An antibody Fv against a death-on-curing family toxin

A glutamate, flanked by a valine and a methionine, sits in a short loop between two helices of the target, a type II toxin-antitoxin system death-on-curing family toxin from Paracoccaceae. The sequence used here may represent a single domain of that protein. All structures and binding outcomes described below are computational predictions, and none was measured.

Target: MILPDAATLRIFHDAQLKRFGGAPGLRDPGLLEAAVGRVHSALAYVEMDAVEAAAMLCHAVLKNHAFVDGNKRTAYGALVMVLAGNGLRLKAGDMEIADMILTAAGSQDGHDVIADWLRPRVDAR

Starting Fv: VH: EVQLVESGGGLVQPGGSLRLSCAASEFRIYIYIMSWVRQAPGKGLEWVSVIGSMDSTNYADSVKGRFTISRDSSKNTLYLQMNSLRAEDTAVYYCARFRLFKGFEYWGQGTLVTVSS VL: DIQMTQPPSPLFASVGDRVTITCRASQSIGDLLAWYQQKPGKAPKLLIYKASNLQSGVPSRFSGSGSETEFTLTISSLQPDDFATYYCQQQYRGRYTFGQGTKVEIK

Predicted complex (target, then binder):
């Protein structure tokens, strides 16, 4: 399983804010490390496919809310990085993706929601 | 409807080889963890092998080094290459699709392998 | 590998009975346990996942409980369709061992 680390997510986040705006800052570096660490810890106990791993990381970044701004954009970036690193590509429009991210962000347990949404929308790279 | 159809079973002598196939429909096998599970006549279920992300694989100790799991994304087909077959490998072989926290959600109907002199 | 033990089979029951099937793991597996139903000549069917969660389409008379090393499948009121063999399966650390099965037969 190929996963981005916290440093990679922070670089992506900073680039997104520079390009598209928002208040800079990593409010709590420990919450970002915990989001990445959650997926690594789960892989020690359960098998998951790349869709499930992408969903879990995306939801962990949304829920932990480690940045001042850009948490949703970074969570989406994390999802895409996991898919791409594991030979998959997301096929969806920007409006669909934004709606899914908002729904998952408001969900108590959004990783199943994200994974189920992804499965018909991914293909081989 | 999600379907899994196994084929390639049959009668083989000890020390022989067979390749099992599992054709999947209504989903792409490369985005799921896929597994082989077997059941000897009158016995319980035994996990055999799993293939996941980037074709990572794992095997039960009883088959490791003799069996190889693989898949062909272009044919949407899972394979089990079985070498150095033994009488204790006689079983119905199922392919199954894995889901995180659920386990084996979808199963084929199985193909019989008989290893006998 | 983690050994999964189900008590000796068969288990005889009548329609309407409350049926309880136990499963013990050789070490703690948290709640990473599934239950399957299998009828003769058919593939297994998933009933319960994560020890207590009912799979979609499975009748509510089925329930699961337990954690760590001790688990139970319960059928609250046995129906004719429920005469089958039931397997527990652990999913801890990517190894998927099954119990030997418990056959529920008509009394």
């Amino acid at each position: 399983m190929i996963l981005p680390d916290a440093a990679t997510l922070r670089i992506f986040h900073d680039a997104q804010l520079k390009r598209f705006g928002g208040a800079p800052g990593l409010r709590d570096p420990g919450l970002l490390e915990a989001a990445v660490g959650r997926v690594h810890s789960a892989l020690a106990y359960v098998e998951m496919d790349a869709v499930e791993a992408a969903a879990m990381l995306c939801h962990a970044v949304l829920k932990n809310h480690a940045f001042v701004d850009g948490n949703k954009r970074t969570a989406y970036g994390a999802l895409v990085m996991v898919l791409a690193g594991n030979g998959l590509r997301l096929k969806a429009g920007d409006m669909e993706i934004a709606d899914m991210i908002l729904t998952a962000a408001g969900s108590q347990d959004g990783h199943d929601v994200i994974a189920d949404w992804l499965r018909p929308r991914v293909d081989a790279r | 409807e999600v379907q899994l159809v196994e084929s390639g079973g049959g009668l083989v002598q000890p020390g022989g080889s067979l390749r099992l196939s599992c054709a999947a429909s209504e989903f792409r096998i490369y985005i799921y963890i896929m597994s082989w599970v077997r059941q000897a006549p009158g016995k319980g279920l035994e996990w055999v092998s799993v293939i996941g992300s980037m074709d990572s694989t794992n095997y039960a100790d009883s088959v490791k080094g003799r069996f190889t799991i693989s898949r062909d994304s272009s044919k949407n087909t899972l394979y089990l290459q079985m070498n150095s077959l033994r009488a204790e490998d006689t079983a119905v072989y199922y392919c199954a699709r894995f889901r995180l926290f659920k386990g084996f959600e979808y199963w084929g109907q199985g193909t019989l392998v008989t290893v006998s002199s | 590998d983690i050994q999964m033990t189900q008590p000796p089979s068969p288990l005889f029951a009548s329609v309407g009975d409350r049926v309880t099937i136990t499963c013990r793991a050789s070490q703690s597996i948290g709640d990473l346990l599934a239950w399957y139903q299998q009828k003769p000549g058919k593939a297994p069917k998933l009933l319960i996942y994560k020890a207590s969660n009912l799979q979609s389409g499975v009748p509510s008379r089925f329930s699961g409980s337990g954690s760590e090393t001790e688990f139970t499948l319960t059928i609250s009121s046995l129906q004719p369709d429920d005469f089958a063999t039931y397997y527990c399966q652990q999913q801890y650390r990517g190894r998927y061992t099954f119990g030997q099965g418990t056959k529920v037969e008509i009394k």

The glutamate was E47, in the loop running from V46 to D49. The site also included a helix bearing H111, D116 and R119, and neighbouring strands bearing L88 and V122 to A124. Antibody residues are marked heavy or light and numbered sequentially along each chain, and residues with no chain name belong to the target. Each variant was compared with the parent sequence, meaning the best design up to that point.

1. Heavy I33→V shortened a CDR-H1 side chain that lay against E47, M48 and D49. The modelled interaction became much weaker, and the variant was dropped. No reliable binding arrangement emerged, so there were no new contacts to examine. Valine has one carbon fewer and may have fitted the loop less snugly, but that alone hardly accounted for so large an effect.

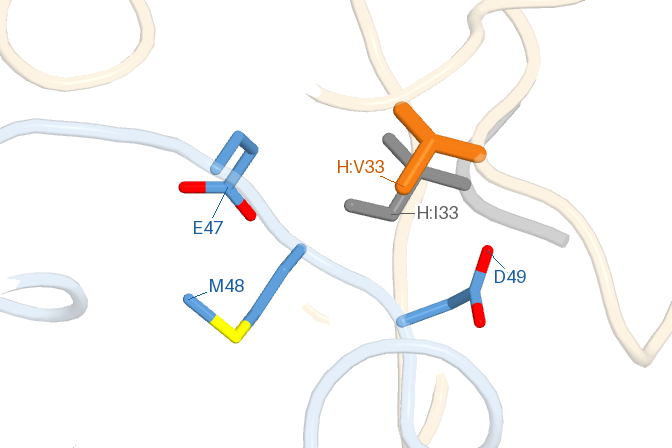
Heavy I33→V beside E47, M48 and D49, with the old side chain in gray, the new one in orange and target residues in blue. The close-ups each come from a single predicted structure, whose polar contacts are dashed; the text counts only contacts that most of the models share.

2. Heavy I31→E + light Y92→F altered a CDR-H1 residue that rested against R119 and a CDR-L3 residue that rested against Y45. Together they greatly weakened the modelled interaction and were discarded. The Fv could not be placed with any certainty. A glutamate might in principle pair with R119, but here it would have put charge into a partly nonpolar patch near L88, with acidic D123 close by. The loss of the light-chain hydroxyl could also have contributed.

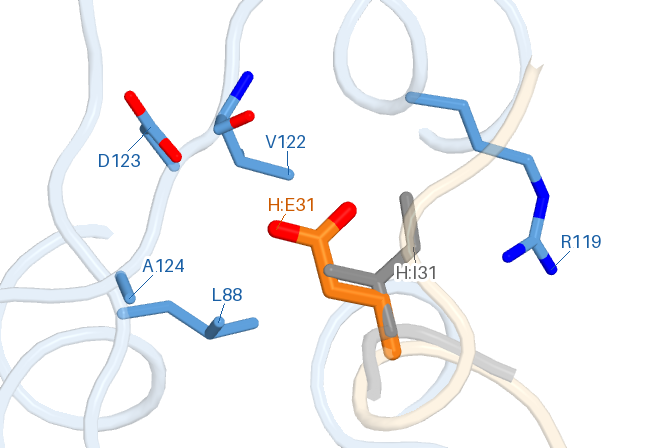
Heavy I31→E, with the variant superimposed on the parent's pose, near L88, R119, V122, D123 and A124.

3. Light G94→K added a long, basic side chain to CDR-L3, where glycine had only grazed E47. The modelled interaction grew stronger, and this variant became the parent sequence. The lysine formed a hydrogen bond to the backbone of L43 and lay along V46 and E47. It probably helped by using both parts of its side chain, the methylenes covering the loop and the amino group reaching a backbone carbonyl. Its positive charge may also have suited the acidic surroundings, although no salt bridge appeared.

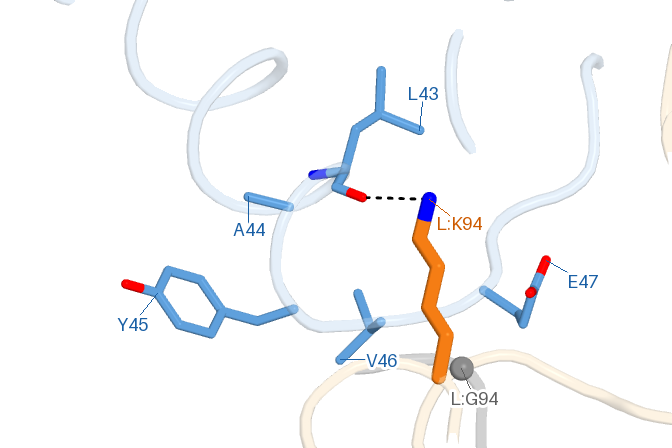
Light G94→K alongside the target segment from L43 to E47.

4. Heavy I31→F put an aromatic ring in place of an isoleucine that, in the current parent, touched L88. A much weaker modelled interaction resulted, and isoleucine was retained. The complex had no dependable geometry. Since phenylalanine is also hydrophobic, size or shape was the likelier problem. Together with variant 2, this suggested a space suited to a compact, nonpolar side chain.

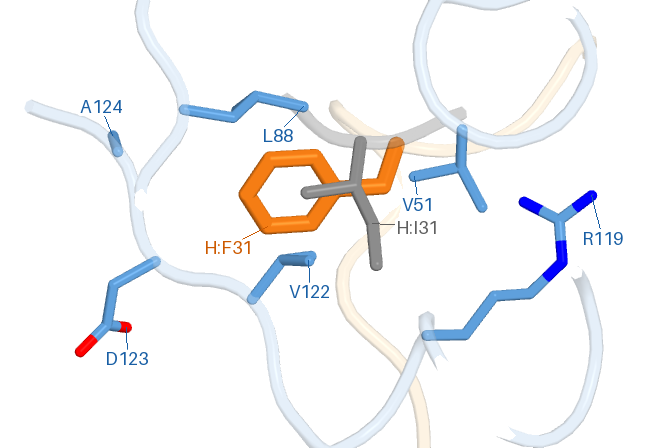
Heavy I31→F among V51, L88, R119, V122, D123 and A124.

5. Heavy S53→K + heavy L100→Y enlarged two residues. The CDR-H2 serine had been hydrogen bonded to the backbone of A50, while the CDR-H3 leucine had contacted V46, M48 and E52 and bonded to E52 through its own backbone. The modelled interaction weakened sharply, and neither mutation was kept. No well-defined complex was obtained. Either larger side chain could have crowded a close-fitting part of the interface, and their effects could not be separated.

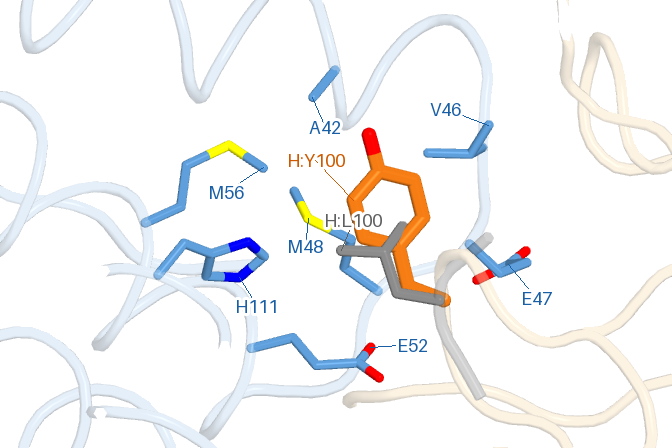
Heavy L100→Y near A42, V46, E47, M48, E52, M56 and H111.

6. Heavy F98→K replaced a CDR-H3 ring that lay against E47 with a positively charged chain. This weakened the modelled interaction, so the phenylalanine stayed. The lysine made only glancing contact with E47 and formed no salt bridge. A glutamate has a nonpolar stem as well as a charged tip, and a broad ring apparently made better use of that surface than a flexible chain of opposite charge did.

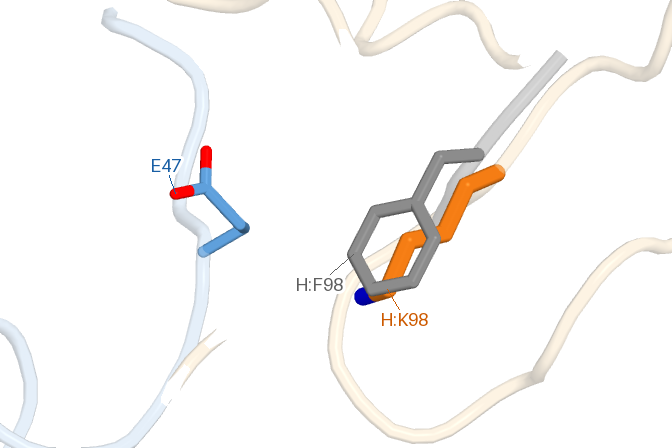
Heavy F98→K next to E47.

7. Heavy Y30→A + light Y96→W removed one ring and enlarged another. The CDR-H1 tyrosine had covered L88, D123 and A124, with a hydrogen bond to the A124 backbone, and the CDR-L3 tyrosine had touched E47. The modelled interaction was essentially unchanged, and the parent sequence stood. Alanine made no persistent contact, while tryptophan still met E47. Light L32 lost its contact with V46 and light R93 its backbone bond to Y45, but heavy R99 no longer lay close to the like charge of R119. Either the heavy-chain tyrosine contributed less than its contacts implied, or gains and losses cancelled.

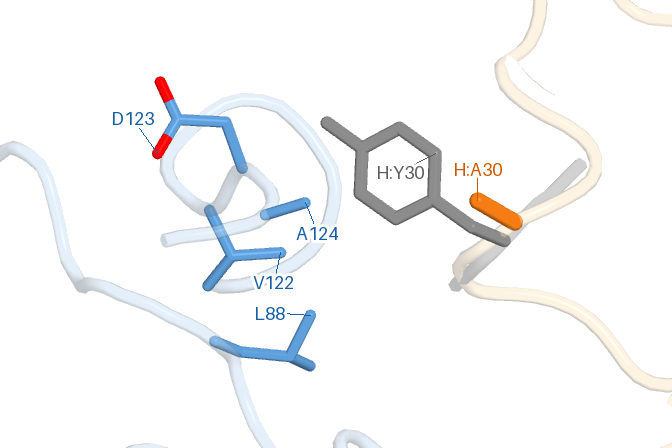
Heavy Y30→A beside L88, V122, D123 and A124.

8. Heavy I33→V + heavy F98→V reduced two side chains that met at E47, the isoleucine also touching M48 and D49. The modelled interaction was weaker, and the pair was set aside. Heavy V33 kept all three neighbours and heavy S53 gained contact with D49, but heavy V98 and light Y96 both lost touch with E47. As in variant 6, uncovering the glutamate was a plausible cause. Valine at heavy 33 could evidently still reach the loop in this background, so the severe result of variant 1 was not a general rule.

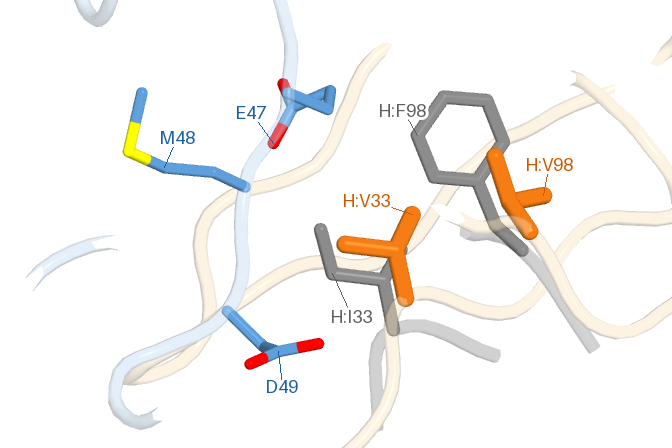
Heavy I33→V + heavy F98→V against E47, M48 and D49.

9. Heavy S56→R + heavy F101→Y changed a CDR-H2 serine with no regular target contact and a CDR-H3 phenylalanine that leaned on H111. The pair strengthened the modelled interaction, and both mutations entered the parent sequence. The arginine brushed M1, I2 and N86, and the tyrosine lay against V46. Better coverage of the loop by the ring, or added positive charge facing an acidic site, might have helped. These modest contact changes did not show which mutation mattered.

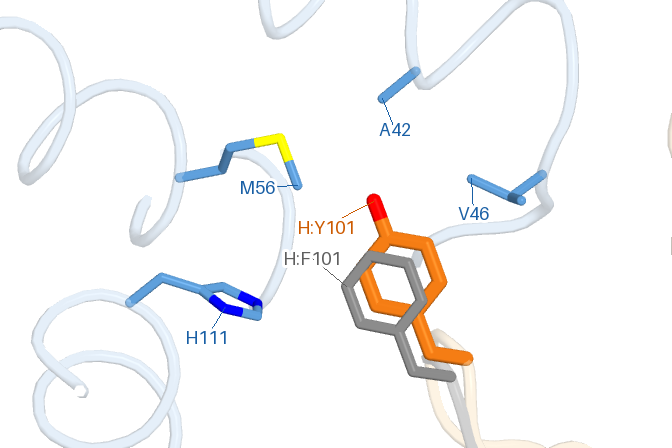
Heavy F101→Y near A42, V46, M56 and H111.

10. Heavy Y30→I + heavy L100→A trimmed two well-connected residues. The tyrosine had contacted L88, D123 and A124, and the leucine V46, M48 and E52, with hydrogen bonds to A124 and E52 respectively. The modelled interaction became stronger, and the variant took over as parent. Isoleucine only skimmed D123 and A124, alanine kept just the M48 contact, and heavy R99 now pressed against R119. The lost contacts did not explain the gain. Less bulk may have let CDR-H3 settle better, since in this design heavy Y101 reached M56 and H111 as well as V46, and heavy R99 paired with both E52 and D116.

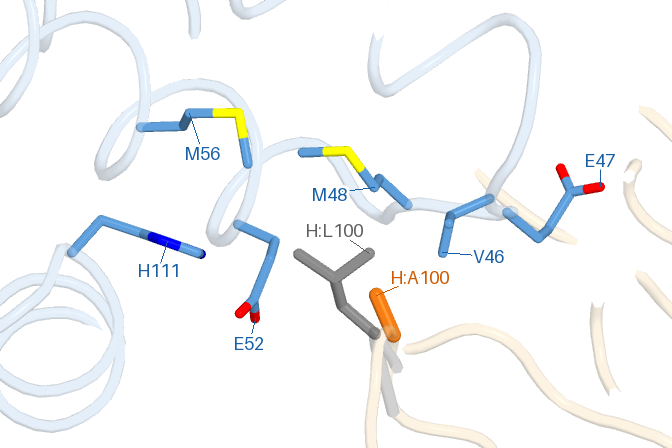
Heavy L100→A among V46, E47, M48, E52, M56 and H111.

11. Heavy I30→P + heavy Y32→V altered CDR-H1, where the isoleucine lightly touched D123 and A124 and the tyrosine lay against R119. The modelled interaction was far weaker, and both were rejected. Proline made no lasting contact, and valine scarcely reached D49 and R119. Heavy I31 and heavy R99 lost their packing against R119, heavy M54 left N86, and heavy R97 came near the positive charge of R119, although heavy A100 gained a backbone bond to E52. Removing the ring probably left R119 poorly covered, and proline may also have distorted the antibody loop.

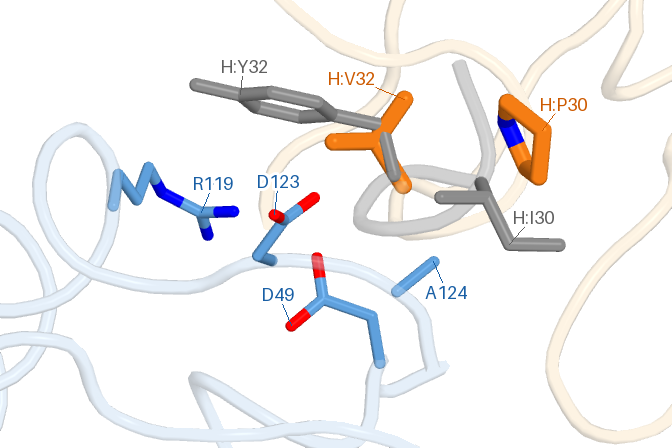
Heavy I30→P + heavy Y32→V near D49, R119, D123 and A124.

12. Heavy I30→S + light R93→G replaced the isoleucine at the edge of D123 and A124, along with a CDR-L3 arginine that held Y45 by packing, a side-chain hydrogen bond and a bond between backbones. Weakening of the modelled interaction followed, and the parent was kept. Serine had no stable contact, glycine preserved only the backbone bond, and heavy A100 picked up contact with E52. The arginine side chain seemed the more important loss, given how little the isoleucine had touched, but neither mutation was tested alone.

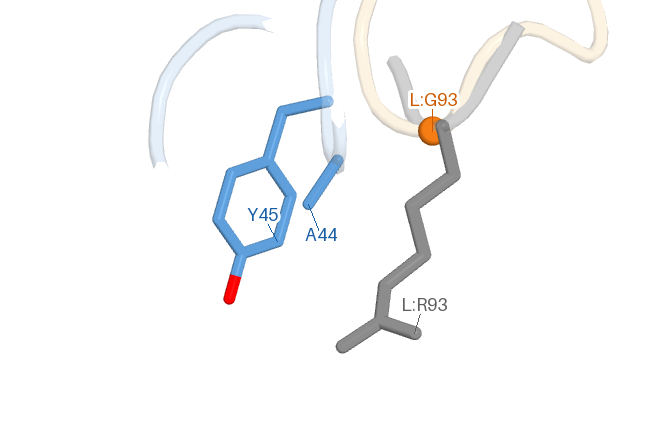
Light R93→G beside A44 and Y45.

13. Heavy R28→K + heavy R99→K conserved the charge at two positions. The CDR-H1 arginine had formed a salt bridge with D123, and the CDR-H3 arginine had bridged E52 and D116 while lying against R119. The modelled interaction weakened, and both arginines remained. Heavy K28 still paired with D123 and also packed against it, whereas heavy K99 kept only D116. Heavy Y101 lost H111, and heavy A100 gained a backbone bond to E52. This pointed toward heavy 99, where a broad guanidinium group could probably span two carboxylates more readily than a single amino group.

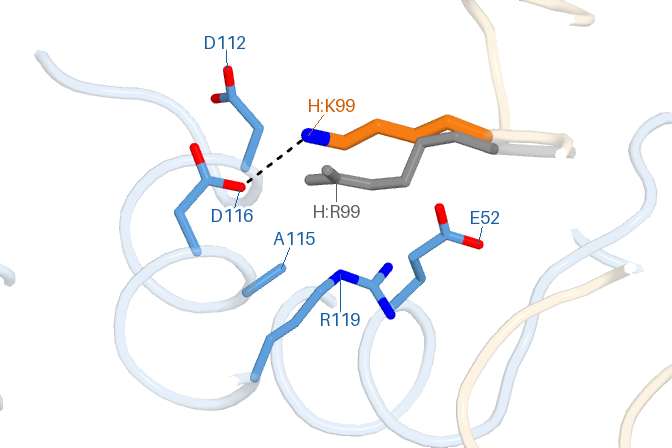
Heavy R99→K near E52, D112, A115, D116 and R119.

14. Heavy S53→N + heavy Y101→L exchanged the serine bonded to the A50 backbone and the tyrosine that spanned V46, M56 and H111. This combination gave a weaker modelled interaction and was not carried forward. Asparagine contacted M1 and N86, forming a hydrogen bond with N86 but none with A50, and leucine reached only V46. Heavy A100 again bonded to E52. The new contacts apparently failed to make up for the lost backbone bond, the shorter reach of leucine, or both.

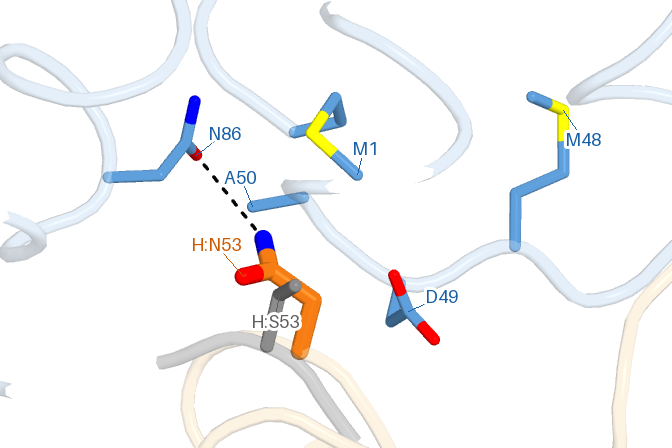
Heavy S53→N among M1, M48, D49, A50 and N86.

15. Heavy R28→Y + heavy I30→F placed two rings in CDR-H1, replacing the arginine paired with D123 and the isoleucine that skimmed D123 and A124. The modelled interaction became much weaker, and the parent was unchanged. Tyrosine made only slight contact with V122, phenylalanine lay against L88 and A124, and the heavy A100 bond to E52 reappeared. Loss of the salt bridge was a likely contributor. Earlier parents had accommodated a ring at heavy 30, so bulk there was a less convincing explanation by itself.

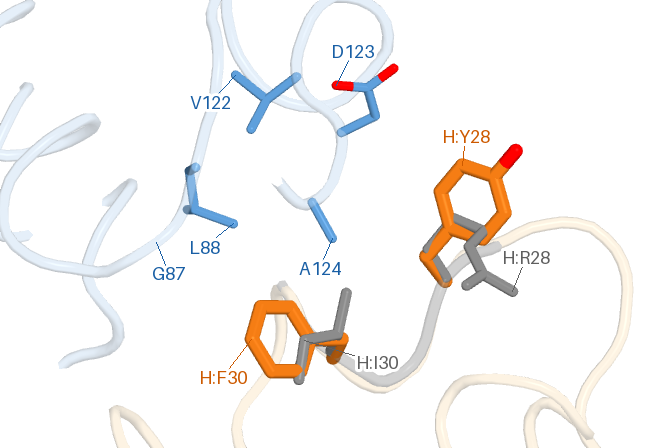
Heavy R28→Y + heavy I30→F near G87, L88, V122, D123 and A124.

The best design overall was variant 10, which carried light G94→K + heavy S56→R + heavy F101→Y + heavy Y30→I + heavy L100→A. Its modelled interaction was far stronger than that of the starting Fv, and its predicted interface was well defined.

Final Fv: VH: EVQLVESGGGLVQPGGSLRLSCAASEFRIIIYIMSWVRQAPGKGLEWVSVIGSMDRTNYADSVKGRFTISRDSSKNTLYLQMNSLRAEDTAVYYCARFRAYKGFEYWGQGTLVTVSS VL: DIQMTQPPSPLFASVGDRVTITCRASQSIGDLLAWYQQKPGKAPKLLIYKASNLQSGVPSRFSGSGSETEFTLTISSLQPDDFATYYCQQQYRKRYTFGQGTKVEIK

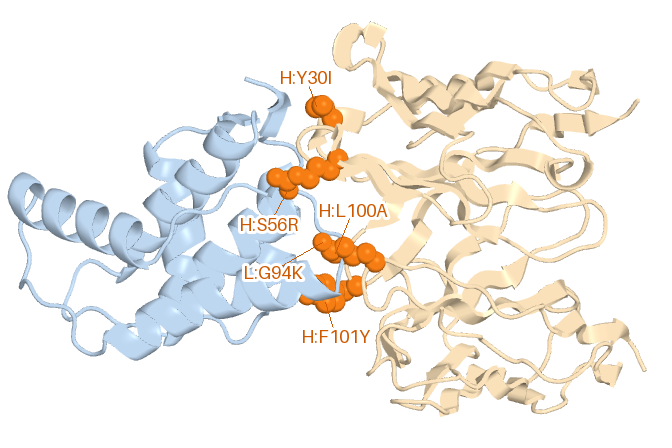
The whole final complex, with the target in pale blue, the Fv in pale orange and the side chains that differ from the start as orange spheres.

The predictions favored a binder that enclosed the target segment from Y45 to D49. Heavy F98 supplied a ring against E47, heavy I33 a branched side chain along the loop, and heavy Y101 a ring spanning V46, M56 and H111. Light Y92 and light R93 held Y45. Lysine at light 94, reaching over the loop to the L43 backbone, was the only improvement traced to a single mutation.

Around this loop, the models favored arginine at heavy 99 between E52 and D116, a basic residue at heavy 28 facing D123, isoleucine at heavy 31 and tyrosine at heavy 32 against R119, and small residues at heavy 53 and heavy 100. Most of these preferences rested on paired mutations and were correspondingly less certain. The predictions argued against a ring or an acid at heavy 31, against trading the rings at heavy 32, 98 and 101 for non-aromatic side chains, and against placing a lysine near a glutamate for its charge alone. They also showed that an added contact did not guarantee a gain, since the backbone bond from heavy A100 to E52 recurred in variants with weaker modelled interactions.